# Substitutions in a minibinder against Paenibacillus dihydrofolate reductase

The target is dihydrofolate reductase from an unclassified Paenibacillus.

Target sequence: MITMIACMDRDRLIGRGNDLPWKLPEDMSYFKERTMGKTVLMGRKTFESFGSRPLKNRRNVILTRDAGFTPEGAETVHSLDEALQLEPAGEELMVIGGEQIYELLLPHADCLLLTEIDASFGGGDAFFPSFREEEWRLADSYPGKGDEKLGVAYRFNRYERVKD

Starting binder sequence: MSFKEAFLKVRDEVDFLSEEVLKKYIAELLSDPNYKESVREMFKRMGLSRELAEELIEAYEKEKASQ

In silico complex, binder last:
Amino acid sequence: MITMIACMDRDRLIGRGNDLPWKLPEDMSYFKERTMGKTVLMGRKTFESFGSRPLKNRRNVILTRDAGFTPEGAETVHSLDEALQLEPAGEELMVIGGEQIYELLLPHADCLLLTEIDASFGGGDAFFPSFREEEWRLADSYPGKGDEKLGVAYRFNRYERVKD
Amino acid sequence: MSFKEAFLKVRDEVDFLSEEVLKKYIAELLSDPNYKESVREMFKRMGLSRELAEELIEAYEKEKASQ
């Protein structure tokens, strides 16, 4: 089972340089809970945004074409086919970004875990791919508890791929 | 433990933020007149342990006292 997890604004913004226009503690907690003990797949840019340190207590895998990239504490794969072979039997492969990795894996994803912030921040350079609403069913949705510094609402949404 | 050591323990438990961004975030929390409660509440929201919050607070107070 392949699950993509992201936090995005109304315009699907997921990145702005080396930082985000928001810090959302509840989403940090949600991400940790949903990924803990699982295999996480990311691009090199995303790994570097974490300070080139693997996420603790998860199998960290980086998809990159650079065969010479040998990150400490993480594995590498070098093609989509190799990435798809990571899907553990009976468990989730968690796709955690960035934009290019989401775009590459979206056709193969079974589930989307999207934290959707009800605002448009602008000035972004990375976005979650658009997806067709007829291909995805909103299976669960609940409001975040709120964040006084963010000042806007957000929801934790789970989409499941519509099967024929 | 030193503040640097306490900070690095927090860093190891935080998934998204680079060390640089986390430093700014922690500095913002500590600038609040009620920083003890701010750190405790924020760490709870972030899914970090209370013990980790208390270690950071204690290390900060020791450093502040030693000037």

Every structure and outcome here comes from computational prediction, and none has been measured.

## Trial 1: Phe16Met

Binder Phe16, in the loop after helix 1, rests against the target's Met28 and Phe31. Predicted affinity after Phe16Met stands above that of the starting design. Methionine keeps those partners and also reaches Phe50, probably because a flexible chain fits this hydrophobic patch better than a rigid ring. The variant becomes the baseline.

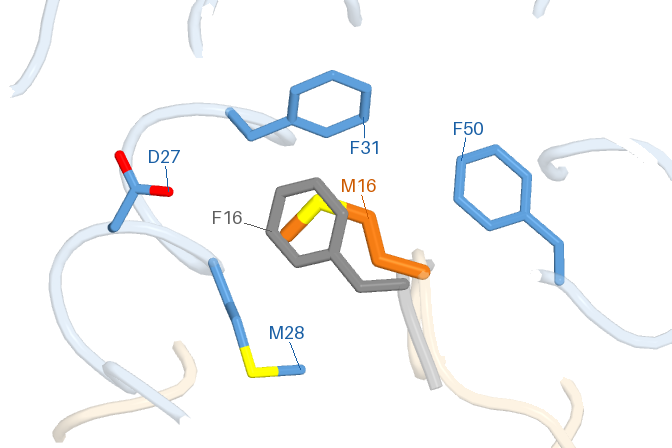
Phe16Met beside target Met28, Phe31 and Phe50, with the old side chain gray, the new one orange and target residues blue. In every panel, a dashed line is a polar contact in that particular model; the discussion ignores those that don't recur across predictions.

## Trial 2: Arg11Tyr and Tyr35Pro

Binder Arg11, in helix 1, hydrogen-bonds through its backbone to the target's Arg53, but also lies close to that residue's positive charge. Tyr35, in helix 3, has no lasting contact. With both substitutions, predicted binding improves. Tyr11 lies against Arg53 and hydrogen-bonds to it, as do the backbones of binder Val14 and Leu17, while binder Asp12 pairs with target Lys56. Relief of repulsion is a plausible cause, though Pro35, also out of contact, may contribute. Both carry forward.

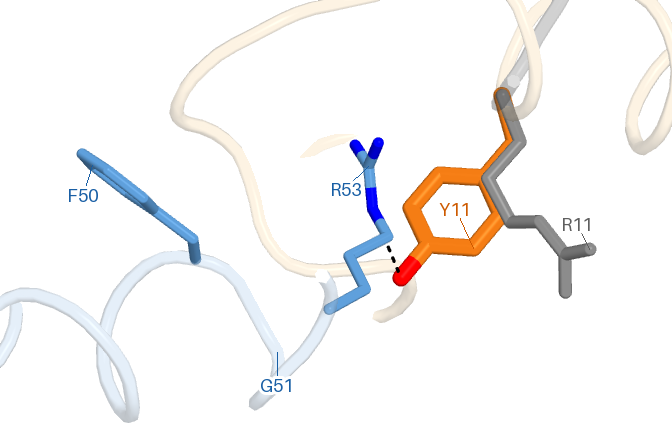
Arg11Tyr with target Phe50, Gly51 and Arg53.

## Trial 3: Arg45Phe

Binder Arg45, in helix 3, forms a salt bridge with the target's Asp147 and a hydrogen bond to the Gly146 backbone. In the Arg45Phe variant, the modelled bond with the target is far weaker than in the baseline. Phe45 meets target Pro25 and Lys145 and makes a backbone hydrogen bond with Glu26, which apparently cannot replace a charge pair on this polar surface. Arg45 stays.

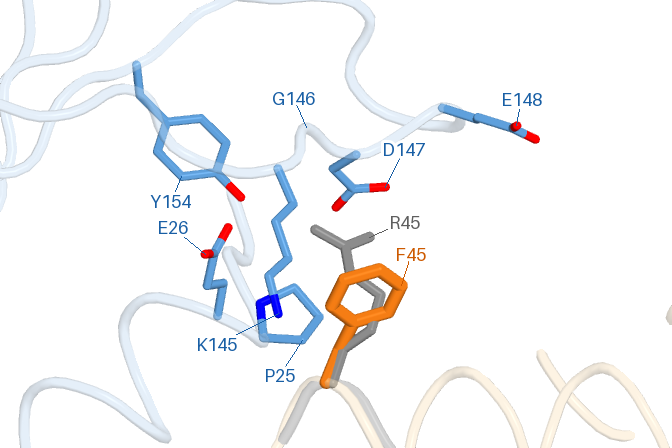
Arg45Phe among target Pro25, Glu26, Lys145, Gly146 and Asp147.

## Trial 4: Tyr25Asp and Arg45His

Binder Tyr25, in helix 2, leans on the target's Lys23, while Arg45 holds Gly146 and Asp147. Versus the baseline, the double variant is predicted to bind far worse. Asp25 gains a salt bridge with Lys23, but His45 only grazes target Pro25, Glu26 and Ser29, and binder Asp32 loses its pairing with target Lys149. The lost charge pairs may outweigh the new one. Neither substitution is kept.

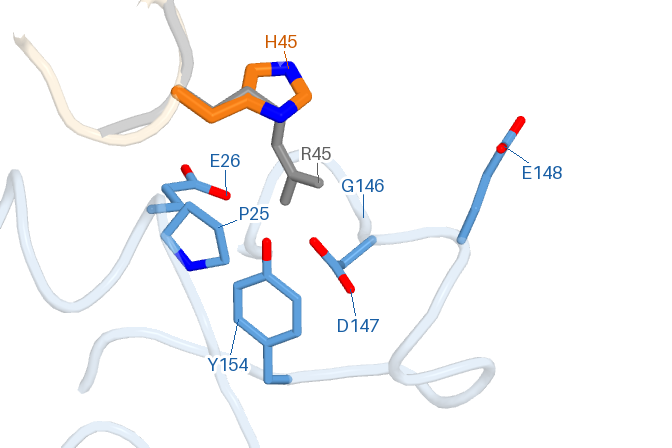
Arg45His near target Pro25, Glu26, Gly146 and Asp147.

## Trial 5: Asp15Glu, Met16Trp and Arg45Thr

Binder loop residue Asp15 touches the target's Leu55 and pairs with Arg58. Met16 sits in the hydrophobic patch, and Arg45 pairs with target Asp147. Expected affinity after these substitutions stands far below the baseline's. Glu15 keeps Arg58 but leaves Leu55, Trp16 loses Phe31, and Thr45 rests on target Pro25 and Glu26 without a salt bridge. Any of these losses could matter, and the set is dropped.

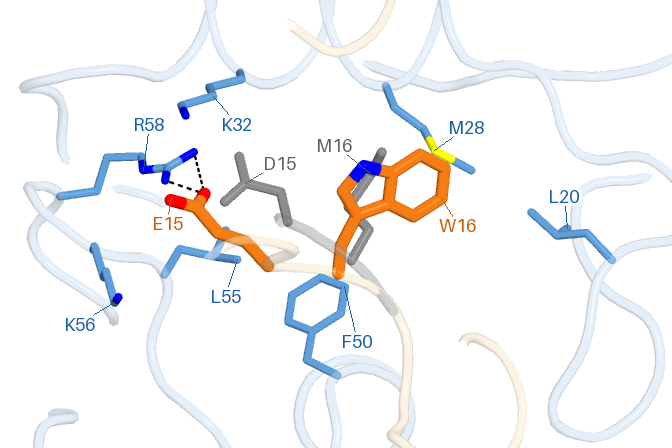
Met16Trp and Asp15Glu with target Met28, Phe50, Leu55 and Arg58.

## Trial 6: Arg45Asp

This substitution reverses the charge of the binder residue that holds the target's Gly146 and Asp147. With Arg45Asp, computed binding improves. Asp45 lies against target Pro25 and Lys145 and forms a salt bridge with the lysine. This target loop offers both charges, so the position seems to need a charge pair, which Phe, His and Thr all failed to make. Asp45 joins the baseline.

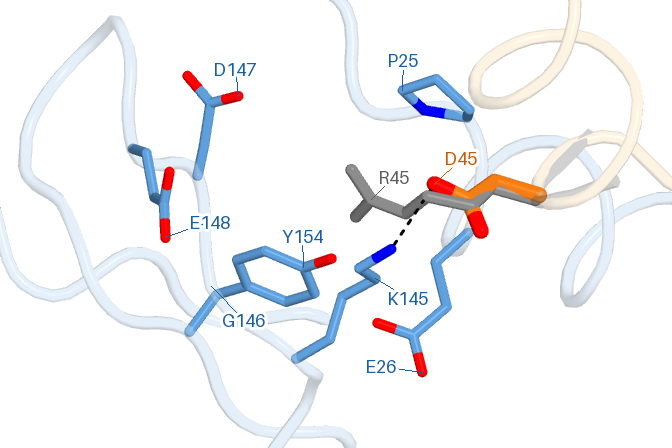
Arg45Asp with target Pro25, Lys145 and Asp147.

## Trial 7: Tyr25Arg

The ring of binder Tyr25 lies along the target's Lys23. In the Tyr25Arg variant, the predicted bond with the target is weaker than in the baseline. Arg25 hardly reaches Lys23, although binder Leu17 now meets that lysine and Met42 settles on target Pro25. A positive side chain is probably a poor neighbour for lysine compared with an aromatic face. Tyr25 stays.

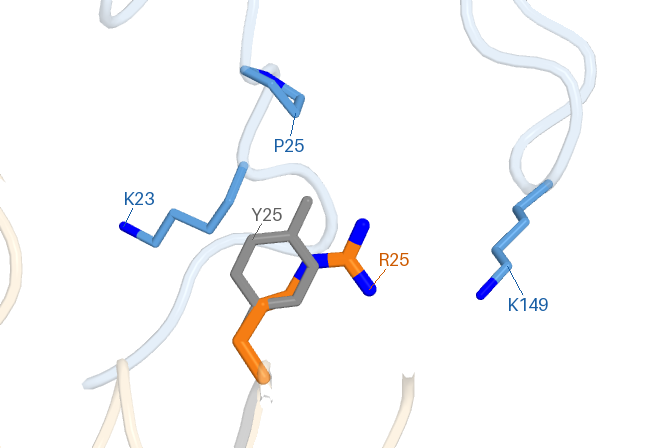
Arg25, from Tyr25Arg, near target Lys23, Pro25 and Lys149.

## Trial 8: Met42Ala

Binder Met42, in helix 3, only brushes the target's Pro25. Versus the baseline, Met42Ala is predicted to bind about equally well. Alanine makes the same marginal contact, suggesting that the longer side chain adds little. The baseline is unchanged.

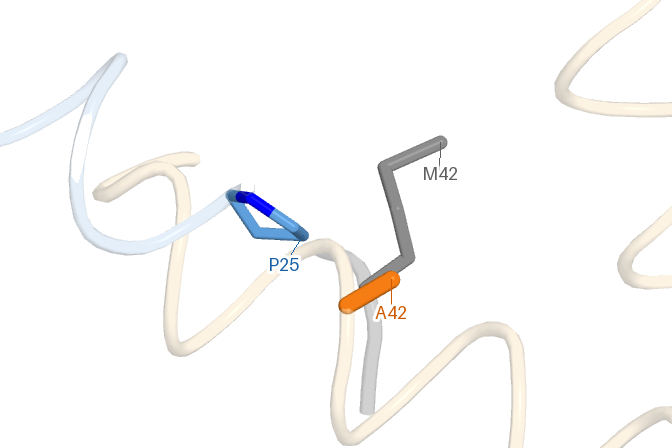
Met42Ala beside target Pro25.

## Trial 9: Glu41Gln

Binder Glu41, in helix 3, forms a salt bridge with the target's Lys145. Modelled affinity after Glu41Gln stands roughly level with the baseline's. Gln41 makes no lasting contact, and binder Asp45 no longer nestles against Lys145. The Glu41 bridge looks dispensable, perhaps because Asp45 still supplies a countercharge. The substitution is not adopted.

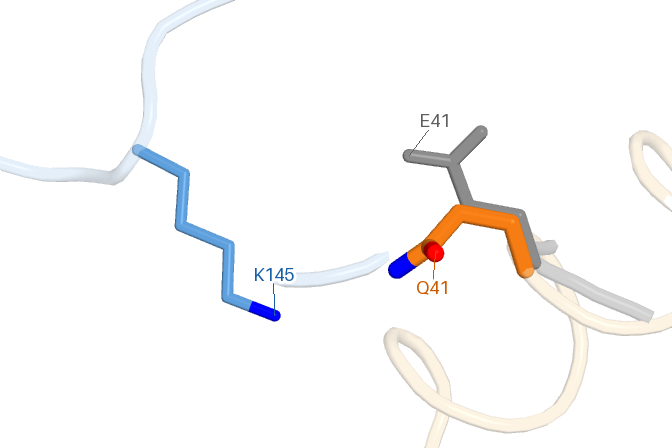
Glu41Gln beside target Lys145.

## Trial 10: Asp15Glu, Val39Ile and Met42Ala

Binder Asp15 touches the target's Lys32 and Leu55 and pairs with Arg58. In helix 3, Val39 has no regular target partner and Met42 skims target Pro25. With these substitutions, predicted binding improves.

Glu15 gives up Lys32, keeps Leu55 and Arg58, and adds a hydrogen bond to the target's Lys56 backbone. Binder Asp12 gains a backbone hydrogen bond to Lys56 and binder Lys24 pairs with target Asp19, while binder Glu13 loses its links to Lys32 and Lys56. Met42Ala alone was neutral, so Glu15 or an indirect effect of Ile39, which stays off the target, is the likelier cause. All three carry forward.

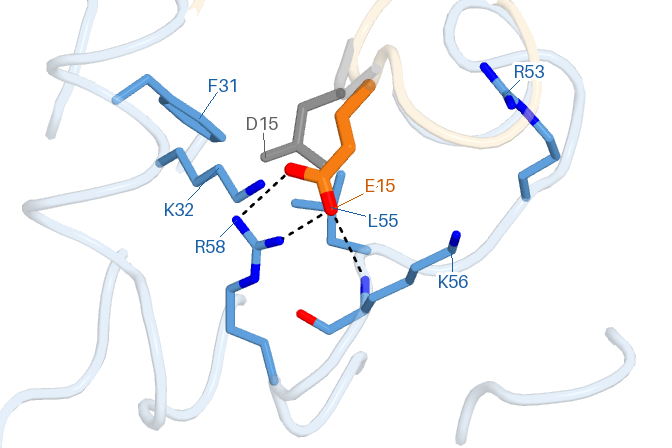
Asp15Glu with target Lys32, Leu55, Lys56 and Arg58.

## Trial 11: Tyr25Gln and Asp32Tyr

Binder Tyr25 rests on the target's Lys23, and Asp32, in the loop after helix 2, pairs with target Lys149. In this variant, the computed bond with the target is far weaker than in the baseline. Both new residues still touch their lysines, but the Lys149 salt bridge is gone, and binder Val21 and Lys24 release target Asp19. Lost charge pairing may explain the drop, though the substitutions cannot be separated. Both are discarded.

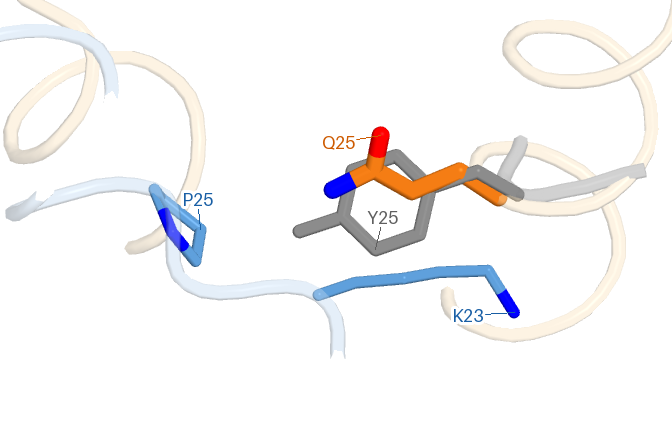
Tyr25Gln near target Lys23 and Pro25.

## Trial 12: Leu17Ala and Glu41Leu

Binder loop residue Leu17 covers the target's Met28 and hydrogen-bonds through its backbone to Arg53. Glu41 now only grazes target Lys145. Versus the baseline, this pair is expected to bind far worse. Ala17 keeps the backbone bond, but both it and binder Met16 lose Met28, while Leu41 has no stable contact. Since Glu41Gln was tolerated earlier, uncovering Met28 is the likelier cause. Neither is kept.

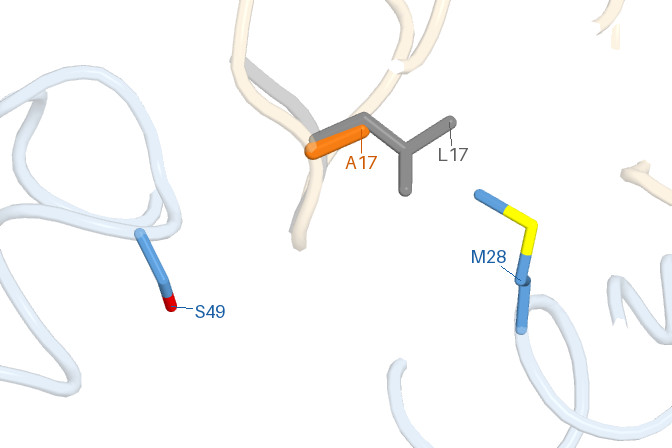
Leu17Ala near target Met28 and Ser49.

## Trial 13: Tyr11Pro

Binder Tyr11 holds the target's Arg53 through both side chain and backbone. Predicted affinity after Tyr11Pro stands far below the baseline's. The variant cannot be placed reliably on the target, so its contacts are unknown. Proline lacks a backbone NH and may distort helix 1 just before the binding loop. Tyr11 stays.

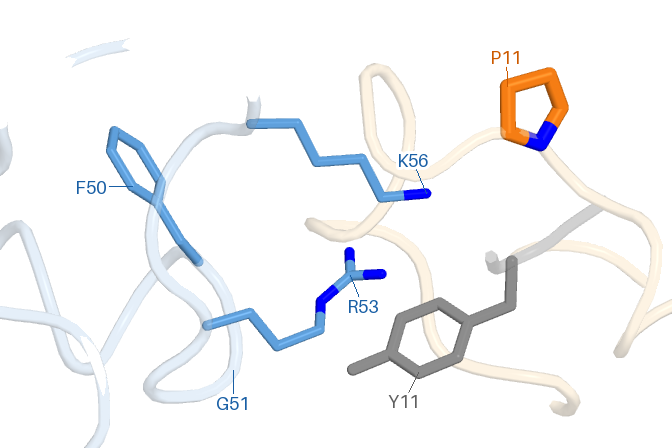
Tyr11Pro, laid onto the earlier design's pose, near target Gly51, Arg53 and Lys56.

## Trial 14: Leu17Tyr

Binder Leu17 lies against the target's Met28, its backbone bonded to Arg53. With Leu17Tyr, modelled binding weakens. Tyr17 keeps both contacts and reaches target Lys23, and the backbone of binder residues 45 to 47 gains hydrogen bonds to target Ser29. Binder Lys24, however, loses target Asp19. The larger ring may shift the binder, but the contacts do not clearly explain the decline. Leu17 stays.

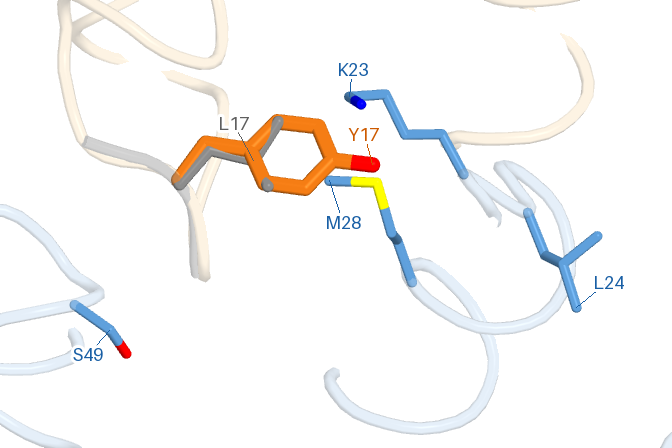
Leu17Tyr with target Lys23, Leu24, Met28 and Ser49.

## Trial 15: Ser18Pro

Binder loop residue Ser18 shares a backbone-to-backbone hydrogen bond with the target's Ser49. In the Ser18Pro variant, the predicted bond with the target is far weaker than in the baseline. Pro18 touches Ser49 without that hydrogen bond, probably because it has no NH to donate, and binder Lys24 again parts from target Asp19. Ser18 is retained.

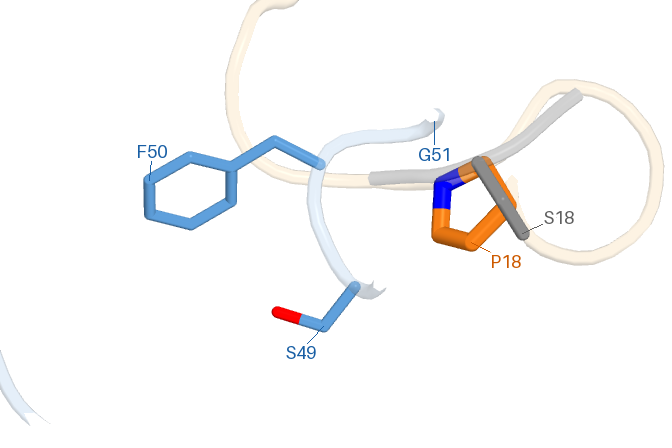
Ser18Pro beside target Ser49, Phe50 and Gly51.

## Trial 16: Leu17Lys and Asp32Gly

Binder Leu17 contacts the target's Met28 and Arg53, and Asp32 pairs with target Lys149. Versus the baseline, the double variant is predicted to bind far worse. No dependable binding arrangement emerges. A charge beside the hydrophobic patch and the removal of a salt bridge could each be responsible. Both substitutions are dropped.

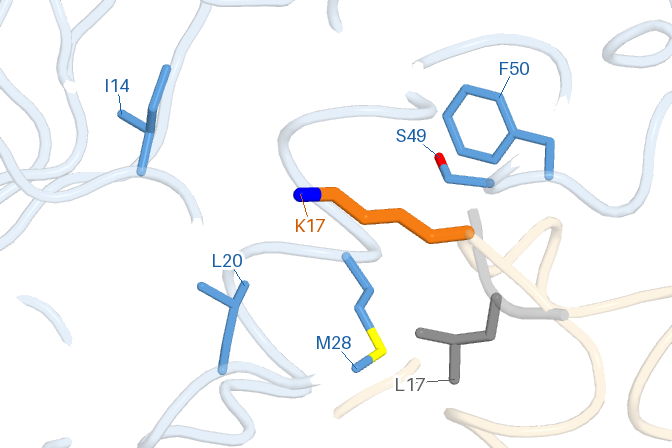
Leu17Lys near target Leu20, Met28 and Phe50.

## Trial 17: Glu15Leu

Binder Glu15 touches the target's Leu55, hydrogen-bonds to the Lys56 backbone and pairs with Arg58. Computed affinity after Glu15Leu stands far below the baseline's. Leu15 rests against target Lys32 and Leu55 but makes neither polar interaction, and binder Val21 leaves target Asp19. This basic site appears to need a carboxylate. Glu15 stays.

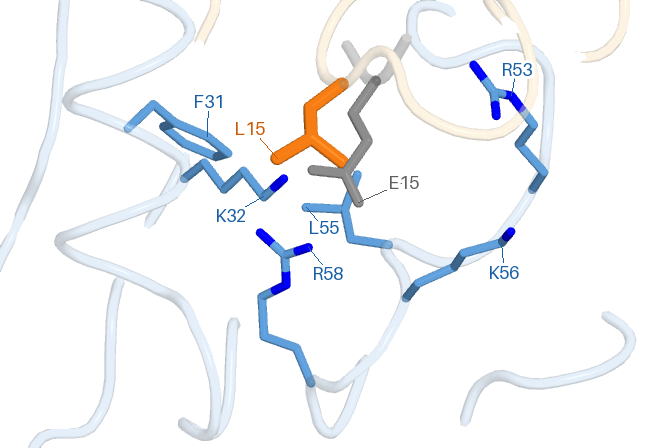
Glu15Leu among target Lys32, Leu55, Lys56 and Arg58.

## Trial 18: Tyr11Gln and Tyr25Trp

Binder Tyr11 holds the target's Arg53, and Tyr25 lies along target Lys23. With both substitutions, predicted binding holds about steady. Gln11 keeps only the backbone bond to Arg53, while Trp25 spreads across target Lys23, Pro25 and Met28. A gain may offset a loss, or both substitutions may be neutral. The baseline is unchanged.

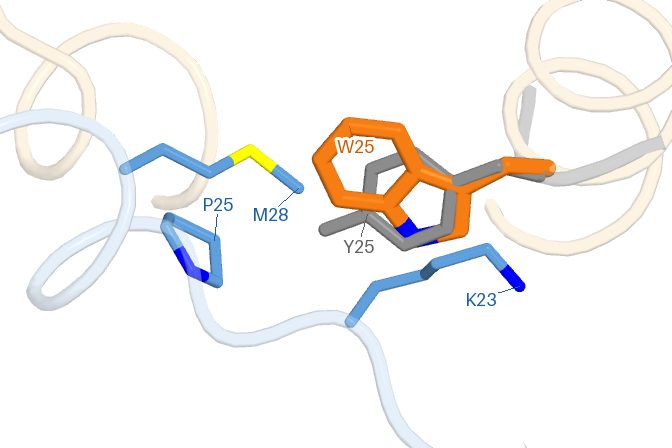
Tyr25Trp with target Lys23, Pro25 and Met28.

## Trial 19: Tyr11Arg, Glu15Asp and Ser18Pro

Binder Tyr11 engages the target's Arg53, Glu15 contacts Leu55, Lys56 and Arg58, and Ser18 bonds to the Ser49 backbone. In this variant, the modelled bond with the target is far weaker than in the baseline. Asp15 preserves the contacts of Glu15, but Arg11 brings like charge back beside Arg53 and Pro18 loses the Ser49 hydrogen bond. Ser18Pro alone caused a large predicted drop, so it could account for this one, with repulsion possibly adding to it. None is kept.

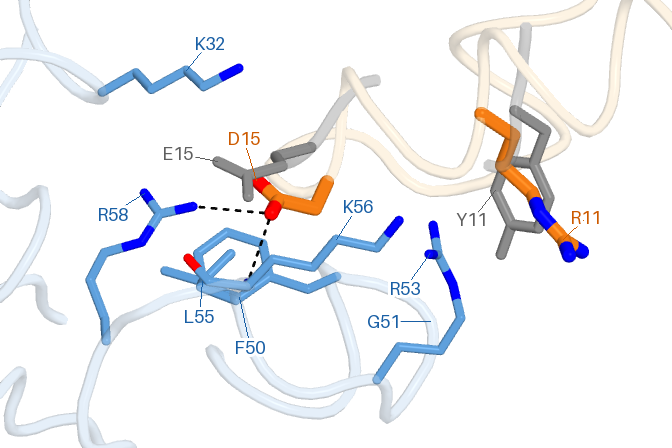
Glu15Asp and Tyr11Arg with target Arg53, Leu55, Lys56 and Arg58.

## The final design

The best design comes from trial 10 and is predicted to bind far better than the start, with a confidently modelled interface. It carries Arg11Tyr, Asp15Glu, Phe16Met, Tyr35Pro, Val39Ile, Met42Ala and Arg45Asp.

Final binder sequence: MSFKEAFLKVYDEVEMLSEEVLKKYIAELLSDPNPKESIREAFKDMGLSRELAEELIEAYEKEKASQ

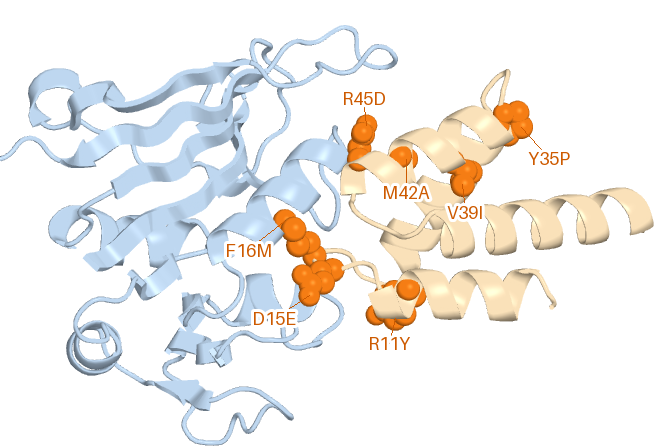
The final complex, with the target pale blue, the binder pale orange and side chains that differ from the start as orange spheres.

## What this target wants from a binder

The predictions favor an interface centred on binder residues 11 to 18. Position 15 needs an acid, Glu or Asp, facing target Arg58. Methionine suits position 16, against target Met28, Phe31 and Phe50, and leucine suits position 17, over Met28. Position 18 should keep its backbone hydrogen bond to target Ser49. A neutral residue such as tyrosine is favored at position 11, beside target Arg53.

Around this core, the models favor an aromatic residue at binder position 25 against target Lys23, and Asp45 paired with target Lys145. Binder Asp12, Lys24 and Asp32 pair with target Lys56, Asp19 and Lys149, and binder Met46 covers target Pro25 and Met28, though none of these was changed on its own. Positions 41 and 42 tolerate glutamine and alanine, respectively.

The predictions disfavor proline at binder positions 11 and 18, uncharged residues at 15 and 45, arginine at 25 and probably at 11, and smaller, bulkier or charged replacements for Leu17.